The target is the phage portal protein from Lysinibacillus (the sequence may be just one domain of it), and the binder is an antibody Fv, with residues numbered sequentially along each chain.

Target: MRTLYKIDENGFMLYGEEIFLLEDELTPDDGIYVGKPLPTNELGHQLPFQKIKWDGTQWIEGETEEEKNEREAQQLLESLKPSPNEIANAELEIKIVTMLTELEVIQ
Starting antibody: VH: QVQLVQSGAEVKKPGSSVKVSCKASGGSISNYLISWVRQAPGQGLEWMGWINVIYGTTNYAQKFQGRVIITADESSNTAYMELNSLKSEDTAVYYCAKALGYYDEYVYINEGGALDIWGQGTMVTVSS VL: DIVLTQTPLSLPVSLGDQASISCRSSQSLVSSNGNTRLHWYLQKPGQSPKLLIYKVSNRFSGVPDRFSGSGSGTDFTLKISRVEAEDLGVYFCSQLYSTTALTFGAGTKLELK

This is the structural model for those sequences.
Amino acid sequence: MRTLYKIDENGFMLYGEEIFLLEDELTPDDGIYVGKPLPTNELGHQLPFQKIKWDGTQWIEGETEEEKNEREAQQLLESLKPSPNEIANAELEIKIVTMLTELEVIQ
Amino acid sequence: QVQLVQSGAEVKKPGSSVKVSCKASGGSISNYLISWVRQAPGQGLEWMGWINVIYGTTNYAQKFQGRVIITADESSNTAYMELNSLKSEDTAVYYCAKALGYYDEYVYINEGGALDIWGQGTMVTVSS
Amino acid sequence: DIVLTQTPLSLPVSLGDQASISCRSSQSLVSSNGNTRLHWYLQKPGQSPKLLIYKVSNRFSGVPDRFSGSGSGTDFTLKISRVEAEDLGVYFCSQLYSTTALTFGAGTKLELK
């Protein structure tokens, strides 16, 4: 019995389309299948990929440098956004300063 | 261009065996699923079996189970069909044909068993 | 085993005629993945068979567009819109519903009147 992974015409693995094939069965006729196991680390855990791609001989990372840079930039932008608590605290501080400014003008 | 070239005609006596060769050129036989199909004079086509060459796995039509042996030799780029215990009813033209698609150690492209490239045929005559 | 019944067994035509050949299966050929593994071949006199149509309606490379295939389930048709002299010969359908049993129809001879 072998695990086969379905890929698209550019070599990217299609998630959820894995099949198990008995030794005397022909492969399905609905696409391109690859029977090489996904690579694992020394502990047996699957190596992390952003986009799993077959290059003709092995499974590789198919995320481009441009895509990686864009993903990392988006992650940085998300980490720089103030949390709802930070926004609420800033709004409260402005209200307090405003009130204190108005009271001094009166005093 | 992929081509399949078969061995020459054979005349055989009942009870004997025949082994027909099918040599590929323009591509590697290791990338093919090879079927054998025969055609008795004036009759239709009859599938005998196939071999997945890279894995060496075979599947034979029930009618021929026990009498047919399909093999391949990657080093000579040649597939073989051996039919034993010949009878006069085995007189036919024997064809090898490859299935449309591509097969290697890891990559499988199957198009439903359609046979896109055929050899020229080998006449086997069984007479006493 | 799945039996493929072709009709007619002989089809006399004049050049330029439209021709239609039927292939009927003893059971549905629709596989679990939705594909139908029904193929058509032409065998010209003295030649090996040649693939025309695979998986019902897909025209093989180099086959003229006057050939078309259609059908579903158990009932399949090969049509030739305008018969030419090079189209004469015997047409076979074949199926591979089960990966263990490829079968052929008995053939339809396309011949001149």
């Amino acid at each position: 019995m072998r695990t086969l992974y379905k890929i698209d015409e550019n070599g990217f693995m299609l998630y959820g389309e894995e099949i198990f094939l008995l030794e005397d069965e022909l492969t399905p006729d609905d696409g391109i299948y690859v029977g090489k196991p996904l690579p694992t680390n020394e502990l047996g855990h699957q190596l992390p990929f952003q986009k799993i791609k077959w290059d003709g001989t092995q499974w590789i990372e198919g995320e481009t440098e441009e895509e990686k840079n864009e993903r990392e930039a988006q992650q940085l932008l998300e980490s720089l956004k103030p949390s709802p608590n930070e926004i609420a605290n800033a709004e409260l501080e402005i209200k307090i300063v405003t009130m204190l400014t108005e009271l001094e003008v009166i005093q | 261009q992929v081509q399949l070239v078969q061995s020459g005609a054979e005349v055989k006596k009942p009870g004997s065996s025949v082994k027909v060769s099918c040599k590929a050129s323009g591509g590697s036989i290791s990338n093919y699923l090879i079927s054998w199909v025969r055609q008795a004079p004036g009759q239709g086509l009859e599938w005998m079996g196939w071999i997945n060459v890279i894995y060496g796995t075979t599947n034979y039509a029930q009618k021929f189970q026990g009498r047919v042996i399909i093999t391949a030799d990657e080093s000579s780029n040649t597939a073989y069909m051996e039919l034993n215990s010949l009878k006069s009813e085995d007189t036919a033209v024997y064809y090898c044909a490859k299935a449309l698609g591509y097969y290697d150690e890891y990559v499988y492209i199957n198009e439903g068993g359609a046979l896109d490239i055929w050899g020229q045929g080998t006449m086997v005559t069984v007479s006493s | 085993d799945i039996v493929l019944t072709q009709t007619p067994l002989s089809l006399p035509v004049s050049l330029g005629d439209q021709a239609s050949i039927s292939c009927r299966s003893s059971q549905s050929l629709v596989s679990s993945n939705g594909n139908t593994r029904l193929h058509w071949y032409l065998q010209k006199p003295g030649q090996s068979p040649k693939l025309l149509i695979y998986k019902v309606s897909n025209r093989f490379s180099g086959v003229p567009d006057r050939f078309s295939g259609s059908g579903s389930g158990t009932d399949f048709t090969l049509k030739i819109s305008r018969v030419e002299a090079e189209d004469l010969g015997v047409y076979f359908c074949s199926q591979l519903y089960s990966t263990t049993a490829l079968t052929f129809g008995a053939g339809t001879k396309l011949e001149l009147k």

Nothing here was measured: the structures are models, and every binding outcome is an estimate computed from the predicted interface.

With the starting antibody as the current lead, the first design combined two heavy-chain mutations, L33→I in CDR-H1 and G112→I in CDR-H3. The modelled interface deteriorated badly, so the lead stayed as it was. Heavy L33 had been packing against target L26, a greasy residue in a loop, while heavy G112 only grazed target D29. With both isoleucines in place, the model no longer settled on a trustworthy placement, so there are no new contacts to read. One possible reason is bulk at 112, where glycine has no side chain at all, but this pair cannot separate the two mutations.

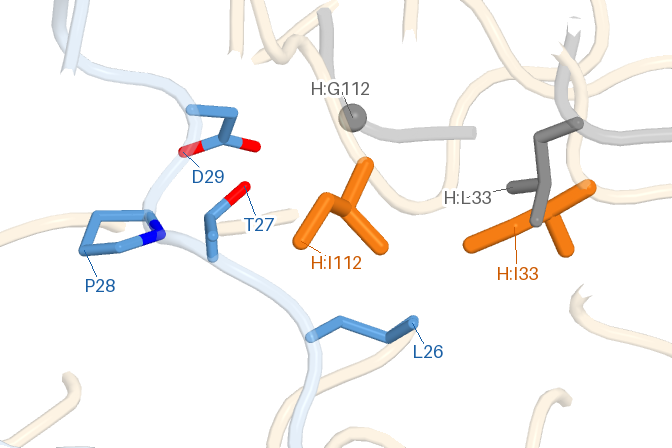
Close-up of heavy G112→I and L33→I near target L26, T27, P28 and D29, with the old side chains in gray, the new ones in orange and the target's residues in blue. Dashes in these pictures mark polar contacts in a single prediction; a bond that most other predictions lack is treated as absent in the text.

The next design carried a single mutation, heavy E111→P in CDR-H3. It was predicted to diminish binding severely, and the lead was kept. Heavy E111 had made only a slight contact with target D29, and since both are acidic, little attraction was lost there. The proline version gave no reliable placement. Proline stiffens the backbone, so the likelier cause is a disturbed loop rather than a missing side-chain contact.

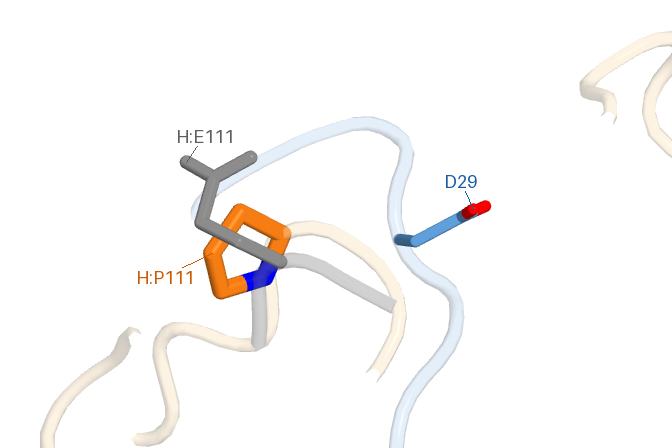
Close-up of heavy E111→P, with target D29 drawn.

Heavy Y106→F, also in CDR-H3, came next. Predicted binding was essentially unchanged, and the mutation was not carried forward. Tyrosine at 106 packed against target K36 and W54, while its backbone hydrogen-bonded to the backbone of target G35. Phenylalanine kept all of that. The two side chains differ only by a hydroxyl, which had no listed contact with the target, so the aromatic ring and the backbone bond probably do the work here.

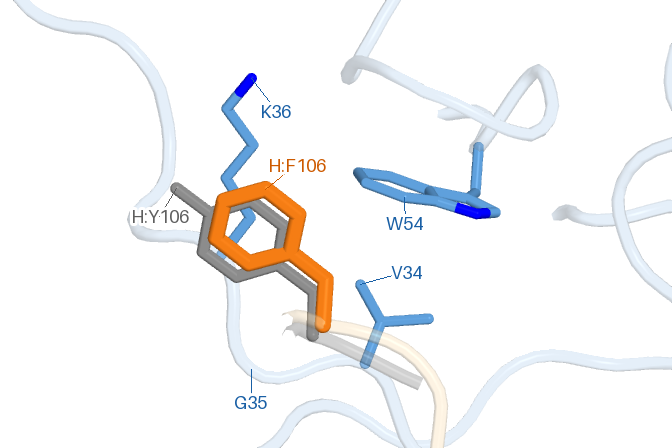
Close-up of heavy Y106→F, with the old binder laid onto the new pose and target V34, G35, K36 and W54 drawn.

Two CDR-H3 mutations were then paired, heavy Y103→S and heavy Y108→V. The modelled interface deteriorated clearly, though not drastically, and the lead stood. Heavy Y103 had brushed target T27, and serine lost even that. Heavy Y108 had hydrogen-bonded to target R2 and packed on target L4, T27 and Y33; valine kept only the packing on T27, along with the backbone hydrogen bond to target Y33. Elsewhere, heavy N110 gained a hydrogen bond to target T27, but heavy L33 lost its packing on target L26. Valine's side chain cannot hydrogen-bond, which accounts for the lost R2 contact; how much that loss mattered cannot be told from a pair.

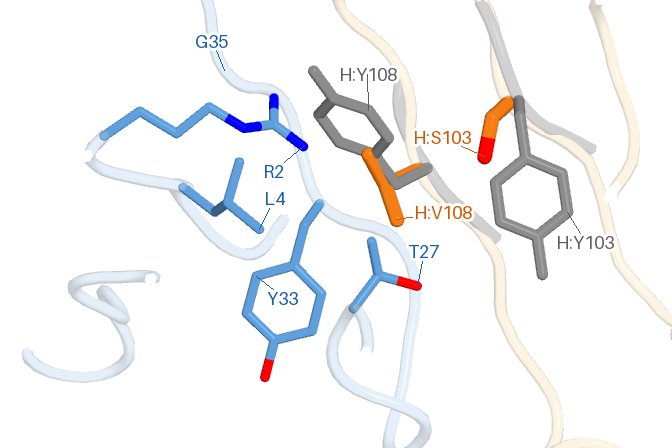
Close-up of heavy Y108→V and Y103→S, with target R2, L4, T27, Y33 and G35 drawn.

Another design joined heavy Y106→R with light N35→Y, a change in CDR-L1. Binding was predicted to drop sharply, so neither mutation was kept. Heavy Y106 held the contacts with target G35, K36 and W54 described above, and light N35 hydrogen-bonded to both the side chain and the backbone of target D29. The model found no dependable arrangement for the double mutant. Arginine would put a positive charge beside the positive target K36, a plausible source of trouble, but the tyrosine at light 35 may be equally to blame.

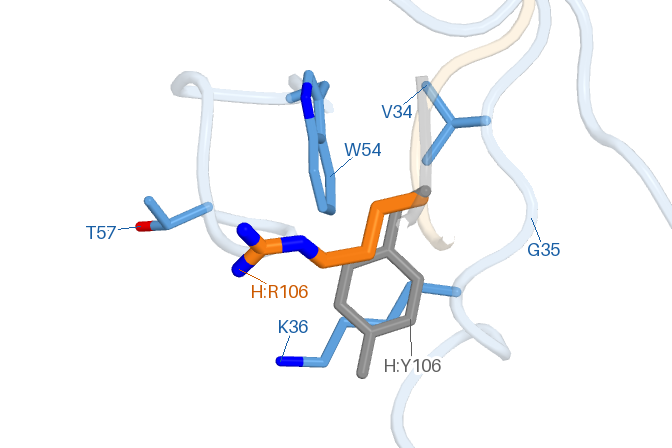
Close-up of heavy Y106→R, with target V34, G35, K36, W54 and T57 drawn.

Heavy L33→V and heavy Y108→W were tried together. This design was predicted to be far weaker than the current lead, which therefore remained in place. The valine replaced the leucine that packed on target L26, and the tryptophan replaced the tyrosine that reached target R2, L4, T27 and Y33. No credible pose emerged, so the fate of those contacts is unknown. Valine is smaller than leucine and tryptophan bulkier than tyrosine, so either could have upset the fit.

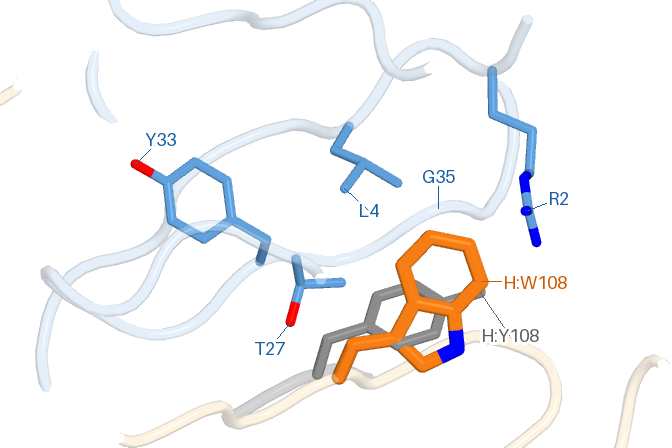
Close-up of heavy Y108→W, with target R2, L4, T27, Y33 and G35 drawn.

The following design paired heavy Y103→T with heavy Y108→L. Here too the modelled interface fell apart, and the lead did not change. Threonine took the place of a tyrosine that only skimmed target T27, while leucine took the place of the one bonded to target R2. Leucine is greasy but cannot form that side-chain hydrogen bond. This may have contributed, although without a reliable pose, and with two mutations at once, it stays a guess.

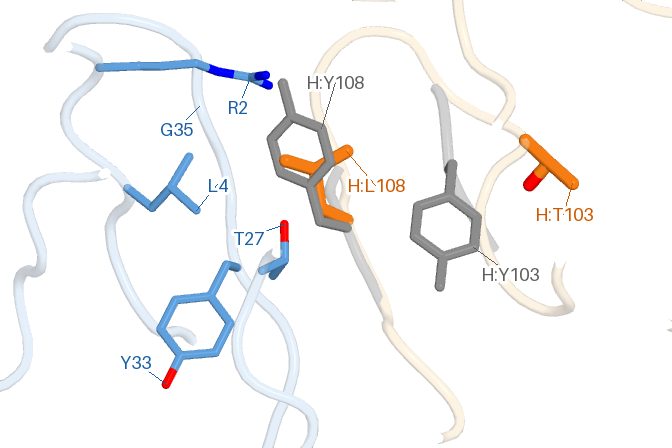
Close-up of heavy Y108→L and Y103→T, with target R2, L4, T27, Y33 and G35 drawn.

Light R37→Y, a lone mutation in CDR-L1, was next. It was predicted to diminish binding greatly, and arginine stayed. Light R37 had packed on target D29 and formed a salt bridge with it. Tyrosine has no positive charge to offer that acidic residue, which probably explains much of the drop. As this was the only mutation, the loss belongs to it, even though the model gave no trustworthy view of the new side chain.

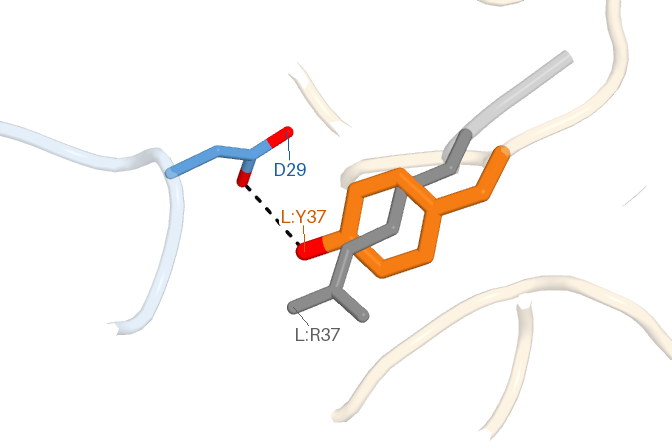
Close-up of light R37→Y, with target D29 drawn.

Heavy Y103→H and heavy Y106→L were made together. The computed outcome was again much poorer than the current lead, so both tyrosines were retained. Leucine at 106 replaced the aromatic ring beside target K36 and W54, and histidine at 103 replaced the ring that lightly touched target T27. The model offered no firm placement. Losing the aromatic ring at 106 is a reasonable suspect, given that phenylalanine was tolerated there, but the histidine was never tested separately.

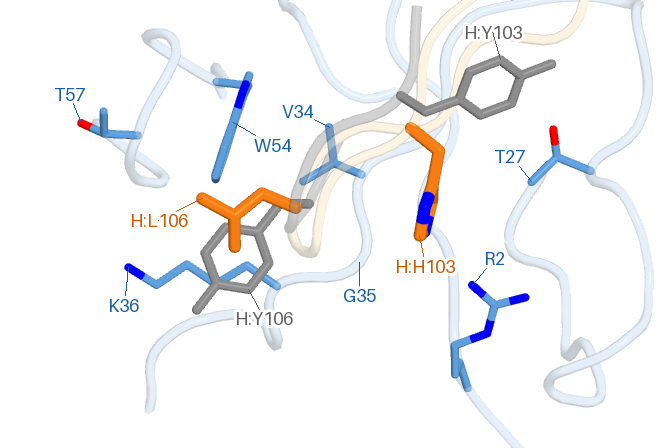
Close-up of heavy Y106→L and Y103→H, with target R2, T27, V34, G35, K36, W54 and T57 drawn.

Heavy A99→L, at the start of CDR-H3, was tested alone. It was predicted to boost binding, and became the current lead. Alanine at 99 had no lasting contact with the target, whereas leucine just reached target L26. A larger greasy side chain meeting another greasy residue is favorable chemistry, although the contact is so slight that it may not be the whole explanation.

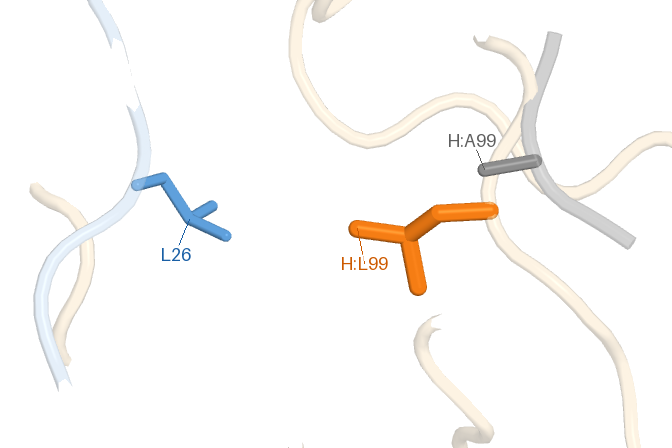
Close-up of heavy A99→L, with target L26 drawn.

With L99 now in the heavy chain, a design added heavy T57→H in CDR-H2 and heavy G112→K in CDR-H3. Predicted binding suffered a large loss, and the lead with L99 alone was kept. In that lead, heavy T57 packed on target D24 and heavy G112 grazed target D29. Both new residues might seem suited to acidic neighbors, yet no confident arrangement appeared. Lysine, like isoleucine, is far bulkier than glycine, so crowding at 112 could outweigh any gain in charge; the histidine's share is unknown.

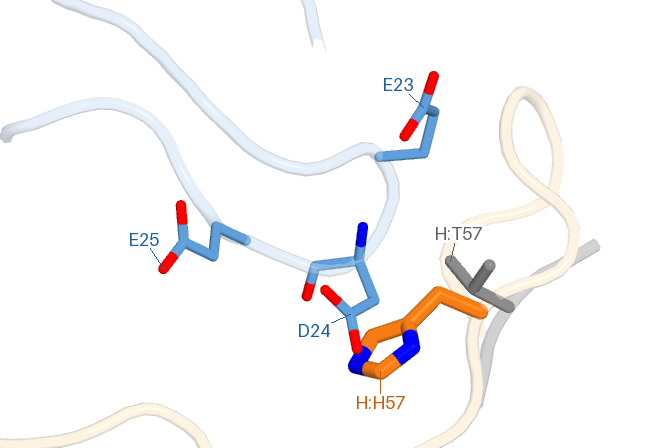
Close-up of heavy T57→H, with the variant laid onto the earlier design's pose and target E23, D24 and E25 drawn.

Heavy G112→I then returned by itself, on the L99 lead. The modelled interface deteriorated heavily, and glycine was kept. This mutation was therefore enough to do the damage without any change at heavy L33. Glycine had made only faint contact with target D29, so little was there to lose; the added bulk is the more likely problem, though the model gave no clear pose to confirm it.

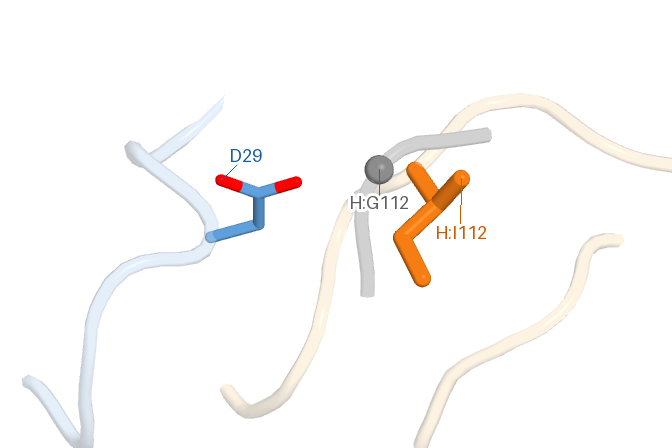
Close-up of heavy G112→I, with target D29 drawn.

Two neighbors in CDR-H3 changed next, heavy Y108→H and heavy I109→F. Binding was predicted to weaken by a plain margin, and the lead held. Histidine preserved the hydrogen bond to target R2, the packing on target L4 and T27, and the backbone bond to target Y33, but not the packing on R2. Phenylalanine still packed on target I32, as isoleucine had. With so much retained, the contacts do not really explain the decline, nor do they show which mutation caused it.

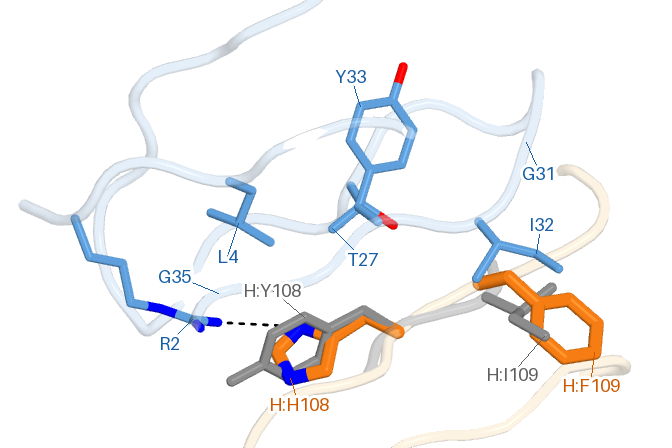
Close-up of heavy Y108→H and I109→F, with target R2, L4, T27, G31, I32, Y33 and G35 drawn.

The next design put a glycine in each chain, heavy D104→G in CDR-H3 and light L96→G in CDR-L3. The pair was predicted to improve binding, and both mutations joined L99 in the new current lead. Heavy D104 had no steady contact before or after, and light L96 gave up only a glancing touch on target L26. The gains came from unmutated residues: heavy Y103 now packed on target L26, and light N33 packed on target D30. Glycine is small and flexible, which may have let nearby side chains settle better, but the two mutations cannot be credited separately.

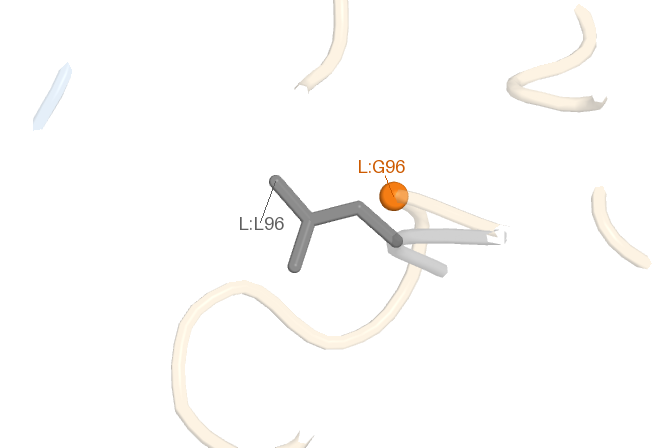
Close-up of light L96→G, with the old binder laid onto the new pose and no target residue close enough to be drawn.

Light F60→N, in CDR-L2, was tried on that lead. It left predicted binding about level, and was not adopted. Neither the phenylalanine nor the asparagine held a steady contact with the target. Swapping a greasy ring for a small polar side chain is a big chemical change, so its weak effect probably reflects how little this position takes part in the interface.

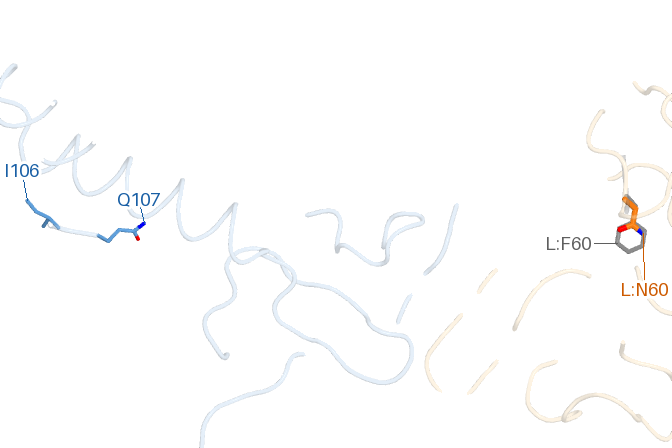
Close-up of light F60→N, with target I106 and Q107 drawn.

Heavy Y108→S was then combined with light S61→R in CDR-L2. The predicted outcome was roughly equal to the current lead, which stayed unchanged. Serine lost the hydrogen bond to target R2 and the packing on target R2, L4, T27 and Y33, keeping only the backbone bond to target Y33. Light R61 made no steady contact to make up for it. The contacts do not explain why so large a loss cost so little, and the arginine may have masked some of it.

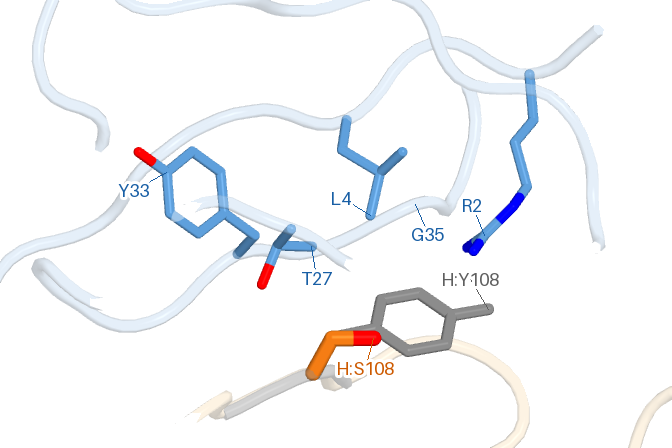
Close-up of heavy Y108→S, with target R2, L4, T27, Y33 and G35 drawn.

The overall best is therefore the starting antibody with heavy A99→L, heavy D104→G and light L96→G, predicted to be far better than where it began.

Final antibody: VH: QVQLVQSGAEVKKPGSSVKVSCKASGGSISNYLISWVRQAPGQGLEWMGWINVIYGTTNYAQKFQGRVIITADESSNTAYMELNSLKSEDTAVYYCAKLLGYYGEYVYINEGGALDIWGQGTMVTVSS VL: DIVLTQTPLSLPVSLGDQASISCRSSQSLVSSNGNTRLHWYLQKPGQSPKLLIYKVSNRFSGVPDRFSGSGSGTDFTLKISRVEAEDLGVYFCSQGYSTTALTFGAGTKLELK

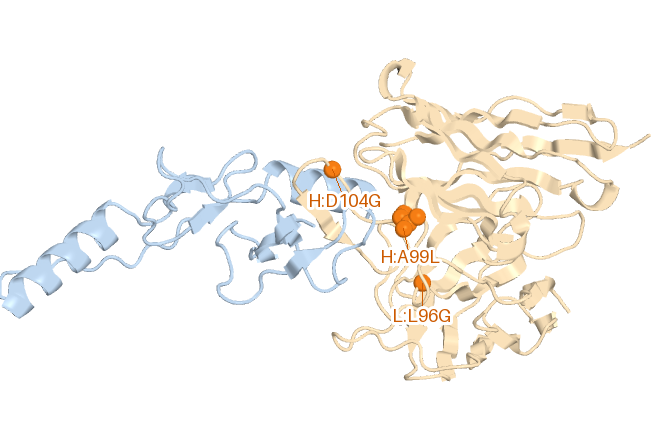
The whole final complex, with the target in pale blue, the binder in pale orange and the side chains that differ from the start as orange spheres.

Taken together, the predictions favor a binder that meets this target in three ways. Around target D29 and D30, the light chain needs polar or positively charged side chains: R37 is the best-supported case, while N33, N35 and K55 also bond to D29 in the final model. N35→Y was tested only alongside another mutation, so the need for asparagine there is less certain. Around target L26, the favored partners are greasy or aromatic, namely heavy L33 and Y103, with a smaller contribution likely from L99. Changes at L33 always came with others, so its exact requirement remains open.

Along target R2, L4 and I32 to K36, plus W54, the long CDR-H3 loop carries the interface. Position 106 appears to want an aromatic ring, since phenylalanine matched tyrosine while the arginine and leucine designs failed in the model, each with a companion mutation. Position 108 is harder to call. Tyrosine makes the richest contacts, and the designs with valine, tryptophan, leucine or histidine all scored lower, yet the one with serine held level, and none was tested alone. Its backbone bond to target Y33 survived in every variant with a readable pose.

The clearest things to avoid are bulk at heavy G112, proline at heavy 111 and loss of the positive charge at light 37. The glycines at heavy 104 and light 96 are favored as a pair, and light F60 seems to matter little.